Mutating a minibinder against a Weeksellaceae glyoxalase-family protein

The target was a glyoxalase/fosfomycin resistance/dioxygenase domain-containing protein from Weeksellaceae, possibly a single domain of it.

Target sequence: MITDIIAKLPMRQKELTSDFYKKLGFTVFGNEFDHYLMLQKDDLQLHFFEFKNLVPDENYGQIYIRTTSIENLYNSFIENKVPIHSNGNLAEKPWGQKEFSILDPDNNLITFGETLN

Starting binder: GRETTIRELQIVIPAYYFMVARNKGMKAKSGDGELRADLQAQIEDLERDIAAMEKLLKELLAQ

Modelled complex:
């Protein structure tokens, strides 16, 4: 039986990543580690490992986050001046989801989705 | 608390090992002296942290 899954994405600079995700409503939690970052929002965890020599154009990190309040979330990101991915504005998709996407400071792609009624 | 710290170390230590392995792989491929020196410094820093974290984990598990 599988009991949990925790995503680990690369980051070049811990404080830049921490500051970015705090604007998204994540909080830093747990013990401090110099080269590792643990974030949580609601009951979900998202972790980052340090990769100082990451080339952002070569980063293919992606996660999908399900939400029940995507319009409020999108509006909050706009209000906090979080850049929305150029092809990732809030839209209904042919696969039955309403979605938007962002790139974090290291080009990790974060897609937020809500099931259409 | 003790249980929370154990769980965190068990997640974080493997990540540090992979960071070391990646930096070693990059160093082995590079002929750039500045990049090699930077990668070596990062490896040494990560390895010091691994040693400290493994020591702490062993102490906590022994309680």
């Amino acid at each position: 039986m599988i009991t949990d899954i925790i995503a680990k994405l690369p980051m070049r600079q811990k404080e830049l990543t921490s500051d970015f995700y705090k604007k998204l409503g994540f909080t830093v939690f747990g013990n401090e580690f110099d080269h590792y970052l643990m974030l949580q929002k609601d009951d979900l965890q998202l972790h980052f490992f340090e990769f100082k020599n990451l080339v952002p154009d070569e980063n293919y990190g992606q996660i999908y986050i399900r939400t029940t309040s995507i319009e409020n979330l999108y509006n909050s990101f706009i209000e906090n001046k979080v850049p929305i991915h150029s092809n990732g504005n809030l839209a209904e998709k042919p696969w039955g989801q309403k979605e938007f996407s962002i790139l974090d400071p290291d080009n990790n792609l974060i897609t937020f989705g809500e099931t259409l009624n | 608390g003790r249980e929370t710290t154990i769980r965190e170390l068990q997640i974080v230590i493997p990540a540090y090992y992979f960071m070391v392995a990646r930096n070693k792989g990059m160093k082995a491929k590079s002929g750039d002296g500045e990049l090699r020196a930077d990668l070596q410094a990062q490896i040494e820093d990560l390895e010091r942290d691994i040693a400290a974290m493994e020591k702490l984990l062993k102490e906590l598990l022994a309680q």

Every structure and binding effect described here was computed rather than measured.

In the first trial, the binder mutation Arg22→Leu improved predicted affinity over the starting design. Arg22, in helix 1, had rested against the target's Phe51. Leucine reached both Phe51 and Phe49, and the binder's Phe18 also settled against Phe49. A compact hydrocarbon side chain probably suited these rings better than a long, charged one. This variant became the parent.

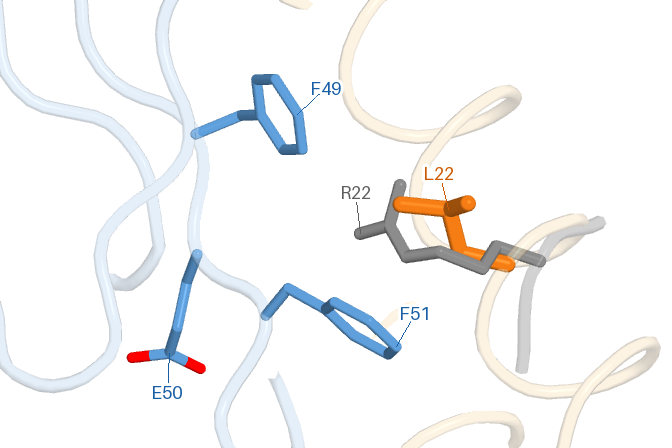
Arg22→Leu beside target Phe49, Glu50 and Phe51, with the old side chain gray, the new one orange and target residues blue. In every panel, a dashed line is a polar contact in that particular model; some don't hold up in repeat predictions, and the text doesn't count them.

Glu8→Met/Leu9→Val/Ala15→Trp/Asn23→Phe sharply reduced predicted binding, and the parent was kept. Glu8 had hydrogen-bonded to the backbone and side chain of target Asn31, while Leu9, Ala15 and Asn23 had touched target Phe33, Tyr36 and Phe51, respectively. The variant could not be placed reliably, so lost hydrogen bonds and crowding by tryptophan were only possible causes.

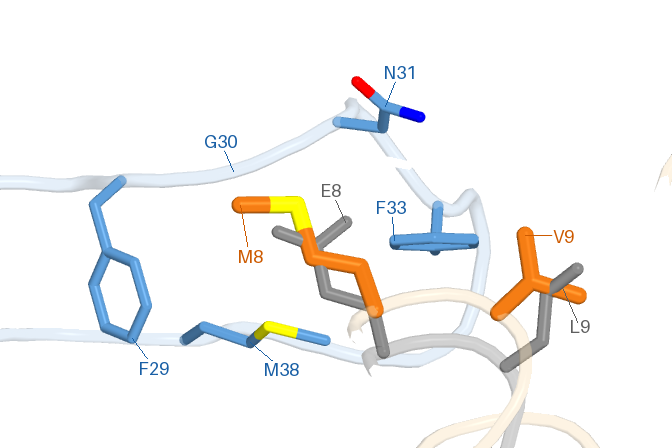
Glu8→Met and Leu9→Val near target Gly30, Asn31, Phe33 and Met38.

Modelled affinity after Glu8→Ala/Ala15→Ile/Asp45→Asn stood far below the parent's. Ala8 could not hydrogen-bond to target Asn31, and Asn45 in helix 2 gave up the aspartate's bond to target His35. Ile15 reached target Lys8 and Phe49 as well as Tyr36, but the binder's Ile11 lost its backbone hydrogen bond to Lys8. The extra packing apparently did not repay these polar losses.

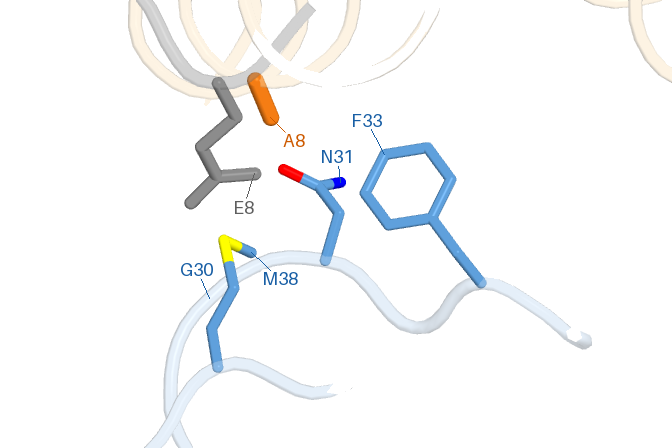
Glu8→Ala with target Gly30, Asn31, Phe33 and Met38.

In silico, the Tyr17→Lys/Met19→Ala/Asp45→Glu variant's affinity improved, and it became the parent. Position 17 had no lasting target contact either way. Met19 had lain against target His35, Phe49 and Glu50, whereas alanine only grazed the latter two. The longer Glu45 kept the hydrogen bond to His35 and added packing there, despite approaching the like-charged target Asp34. The binder's Leu39 also met target Asn53. Less bulk at 19 or more reach at 45 may have helped, but neither was tested alone.

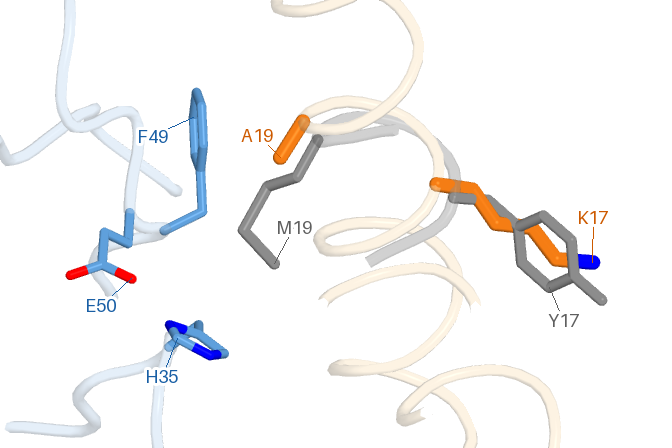
Met19→Ala and Tyr17→Lys, shown with target His35, Phe49 and Glu50.

Val12→Ala/Ala15→Val/Asp49→Pro greatly weakened predicted binding and was dropped. Val12 had spanned target Phe33 and Tyr36, but alanine reached only Phe33. As with isoleucine earlier, valine at 15 touched target Lys8 while Ile11 lost its backbone bond there, suggesting that branching at 15 displaced helix 1. Pro49 removed a negative charge near target Asp34, but proline may also have distorted helix 2.

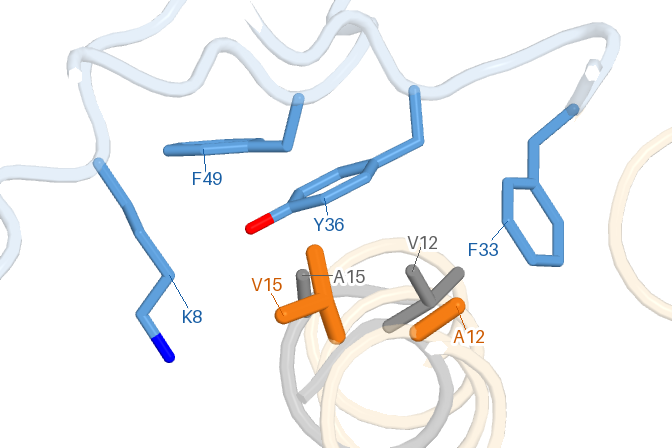
Ala15→Val and Val12→Ala among target Lys8, Phe33, Tyr36 and Phe49.

Computed affinity after Asp38→Glu stood level with that of the parent, which was retained. Asp38, in helix 2, had hydrogen-bonded to target Asn53, and the longer glutamate merely brushed it. That bond therefore seemed to contribute little, unless an accompanying shift of Ile11 from target His47 toward Ile6 and Lys8 compensated.

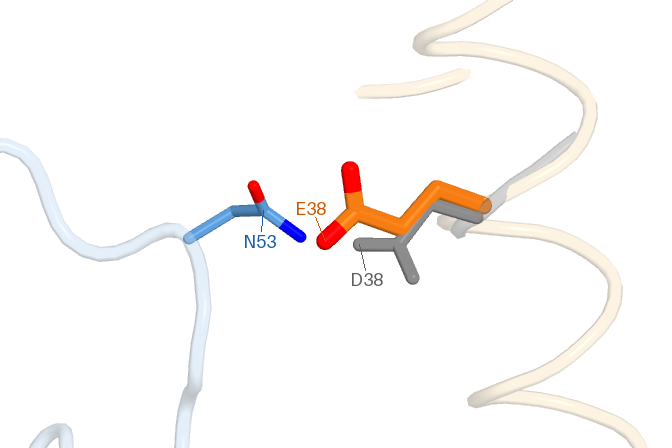
Asp38→Glu beside target Asn53.

The Leu22→Ala/Gly25→Ala/Asp32→Ser variant's predicted affinity declined relative to the parent. Ala22 still touched target Phe51 but fell short of Phe49. Position 25 in helix 1 and position 32 in the loop stayed clear of the target, so the shortened side chain at 22 was the likeliest cause.

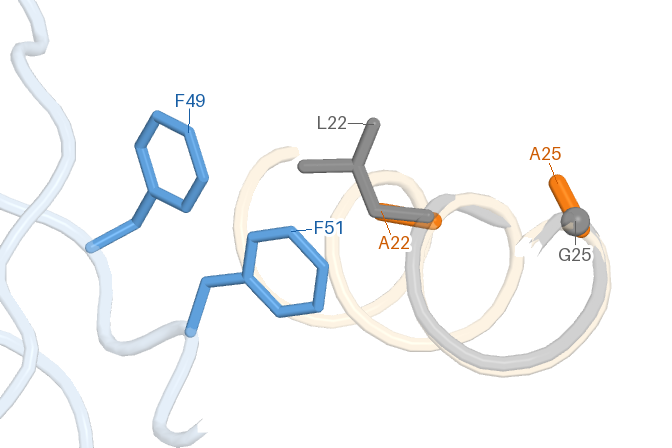
Leu22→Ala and Gly25→Ala, shown with target Phe49 and Phe51.

Glu8→Gln/Phe18→Met/Leu22→Met cut modelled binding severely and was not kept. Gln8 preserved both hydrogen bonds to target Asn31, and Met22 still reached Phe49 and Phe51. The clearest loss was at 18, where methionine left target Phe49. That missing ring contact may have mattered, as may the charge of Glu8 or the firmer shape of Leu22.

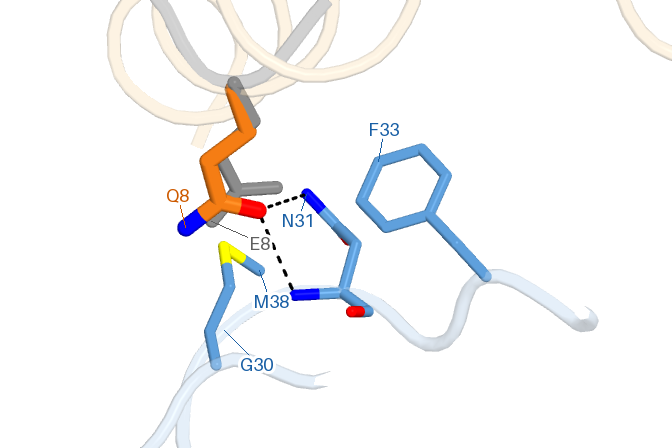
Glu8→Gln with target Gly30, Asn31, Phe33 and Met38.

Predicted affinity after Glu8→Trp/Ala15→Gln/Met26→Gln/Glu45→Ala fell far below the parent's, and no dependable binding arrangement emerged. The mutations put a bulky ring where Glu8 had bonded to target Asn31, enlarged the residue facing Tyr36, made the contact with Phe51 and Asn53 polar, and removed a hydrogen-bond partner of His35. Any of these could have contributed.

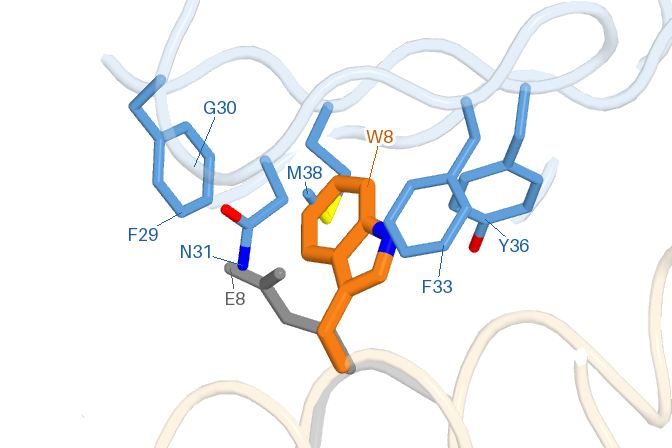
Glu8→Trp laid onto the parent's pose, near target Asn31, Phe33, Tyr36 and Met38.

In silico, the Ile11→Thr/Val12→Leu/Pro14→Asp variant's affinity dropped steeply relative to the parent. Thr11 touched target Tyr36 but lost isoleucine's packing on His47 and its backbone bond to Lys8. Leu12 kept valine's aromatic partners, and position 14 stayed off the target. The binder's Glu8 also lost its hold on target Phe33, Met38 and the Asn31 backbone, suggesting that this stretch of helix 1 had been unseated.

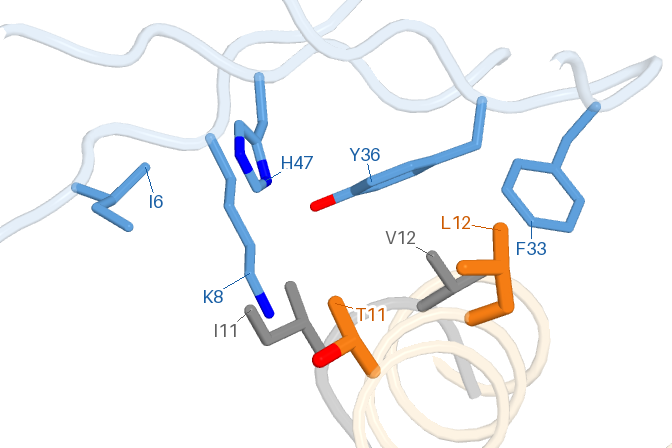
Ile11→Thr and Val12→Leu among target Lys8, Phe33, Tyr36 and His47.

Ala52→Glu did not appreciably alter predicted binding, so the parent stayed. Neither side chain at this helix 2 position engaged the target, which probably explained why the added charge was tolerated.

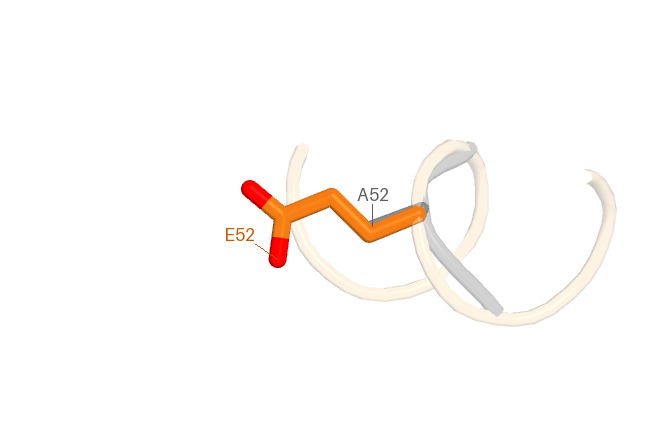
Ala52→Glu, with no target residue close enough to be drawn.

Modelled affinity after Leu9→Gly/Ala19→Lys/Asp38→Gly stood well beneath the parent's. The complex was too uncertain for new contacts to be read. The glycines removed side chains that had met target Phe33 and Asn53 and may have loosened both helices. Lysine could in principle pair with target Glu50, but might instead have crowded the site that Ala19 had only grazed.

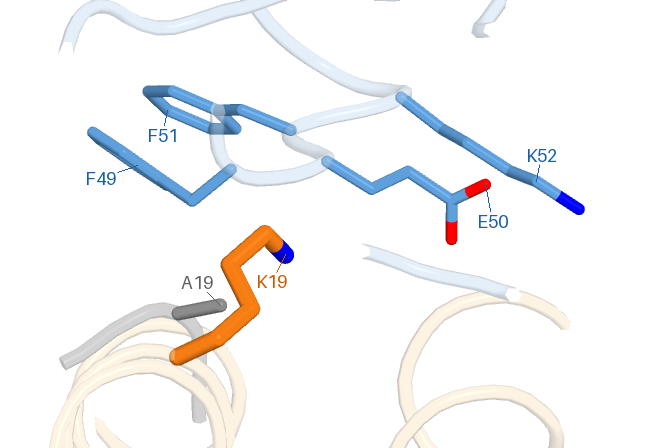
Ala19→Lys near target Phe49, Glu50, Phe51 and Lys52.

The Leu22→Phe/Glu45→Asp/Asp49→Ala variant's computed affinity declined heavily, and it was discarded. Phe22 touched target Phe51 but not Phe49, and the binder's Phe18 and Asn23 lost their contacts with those rings, as though the larger residue fitted poorly. Asp45 scarcely reached target His35. Removing the charge at 49, near target Asp34, did not rescue the combination.

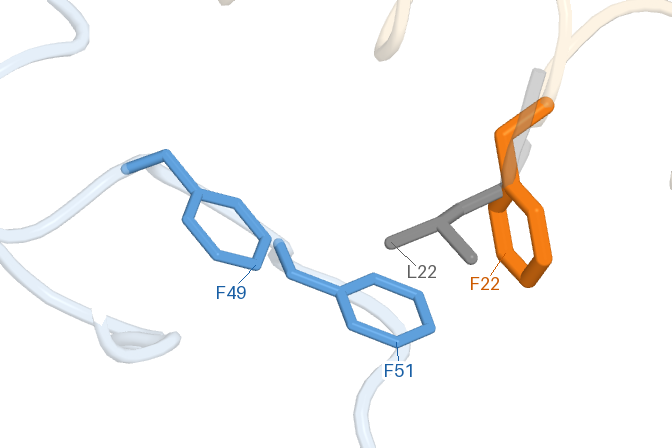
Leu22→Phe beside target Phe49 and Phe51.

Ile11→Val/Asp38→Lys/Glu45→Phe markedly reduced predicted binding relative to the parent. Val11 kept the backbone bond to target Lys8 but no longer reached His47. Lys38 only skimmed target Asn53, and Phe45 left His35 altogether. Since losing the Asn53 bond had been tolerated before, positions 11 and 45 were the stronger suspects, although the charge reversal at 38 could not be excluded.

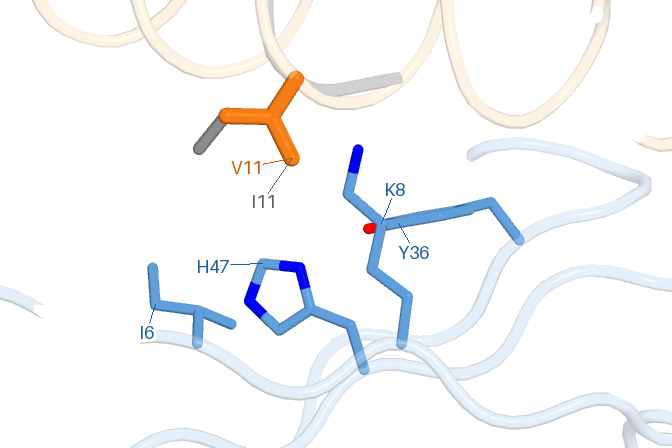
Ile11→Val with target Ile6, Lys8, Tyr36 and His47.

Predicted affinity after Thr5→Val/Gln10→Tyr/Gly25→Ala/Gly33→Ser stood above the parent's, and this variant took its place. Val5 gave up threonine's hydrogen bond to target Asn31, and the other three positions remained away from the target, so the contacts did not explain the gain. Replacing two helical glycines may have steadied the fold, though Gly25→Ala had also appeared in a variant with weaker predicted binding.

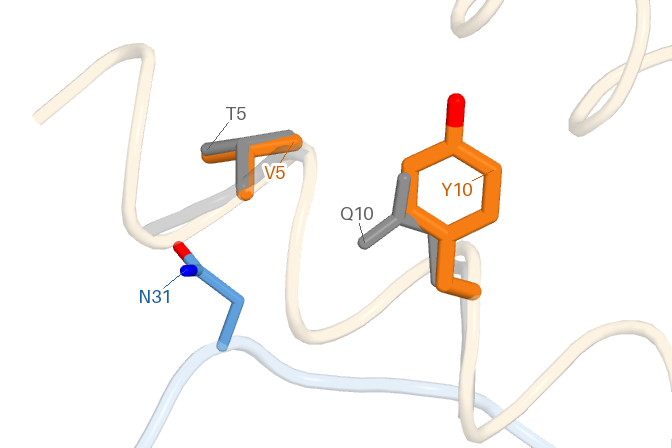
Thr5→Val and Gln10→Tyr, shown with target Asn31.

In silico, the Val12→Ala/Leu35→Tyr/Leu46→Glu/Asp49→Val variant's affinity fell far short of the new parent's, with no trustworthy placement on the target. Val12 had packed against target Phe33 and Tyr36, and Leu35 against Asn53. Leu46 had packed against target His35, to which Asp49 hydrogen-bonded in this parent. Disturbing both helices' grip at once plausibly cost too much.

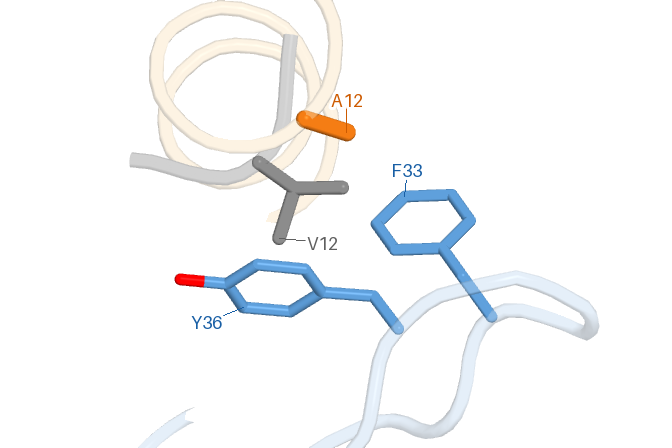
Val12→Ala beside target Phe33 and Tyr36.

Glu8→Leu/Ala19→Val/Glu45→Met strongly reduced modelled binding and was not adopted. Leu8 still packed on target Phe33 and Met38 but could not hydrogen-bond to Asn31, and Met45 kept contact with His35. Val19 pressed against target Phe49, Glu50 and Phe51, while the binder's Leu22 lost Phe49 and Ile11 lost His47. Added bulk at 19 may have displaced better contacts, compounding the loss at 8.

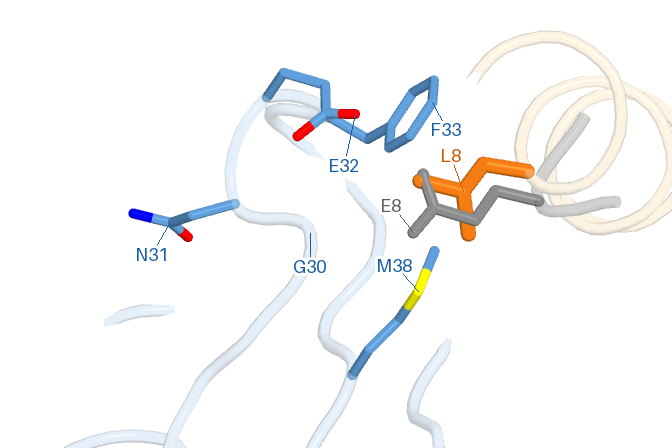
Glu8→Leu near target Asn31, Phe33 and Met38.

The best design overall carried Thr5→Val/Gln10→Tyr/Tyr17→Lys/Met19→Ala/Arg22→Leu/Gly25→Ala/Gly33→Ser/Asp45→Glu. Its interface was modelled with confidence, and its predicted binding was far better than the starting design's.

Final binder: GRETVIRELYIVIPAYKFAVALNKAMKAKSGDSELRADLQAQIEELERDIAAMEKLLKELLAQ

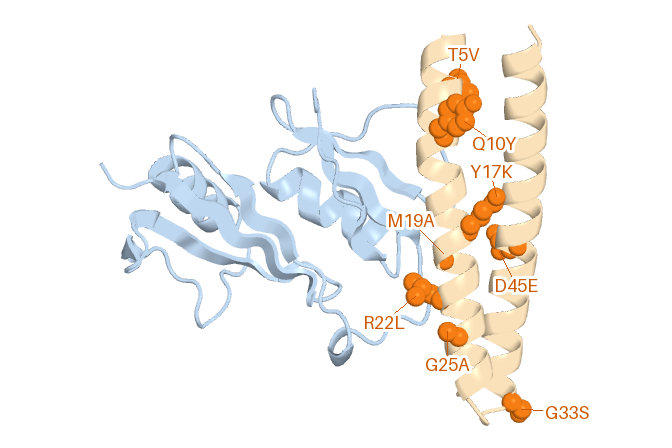
The final complex, with the target pale blue, the binder pale orange and side chains that differ from the start as orange spheres.

The predictions favored a helix 1 fitted closely to the target's aromatic residues. Leu22 against target Phe49 and Phe51 was the only improvement isolated by a single mutation, with Phe18 and Met26 packing nearby. Leu9, Val12 and a small Ala15 covered target Phe33 and Tyr36, while Ile11 reached His47 and bonded through its backbone to Lys8. Glutamate was favored at binder position 8, facing target Asn31. On helix 2, the predictions favored Glu45, Leu46 and Asp49 around target His35, despite the nearby Asp34, and allowed glutamate at binder positions 38 and 52.

They disfavored replacing Glu8, enlarging Ala15 or Ala19, shortening Ile11 or Val12, exchanging Leu22, and introducing glycine or proline into the helices. Those warnings came from combined mutations, so each remains an inference about the individual position.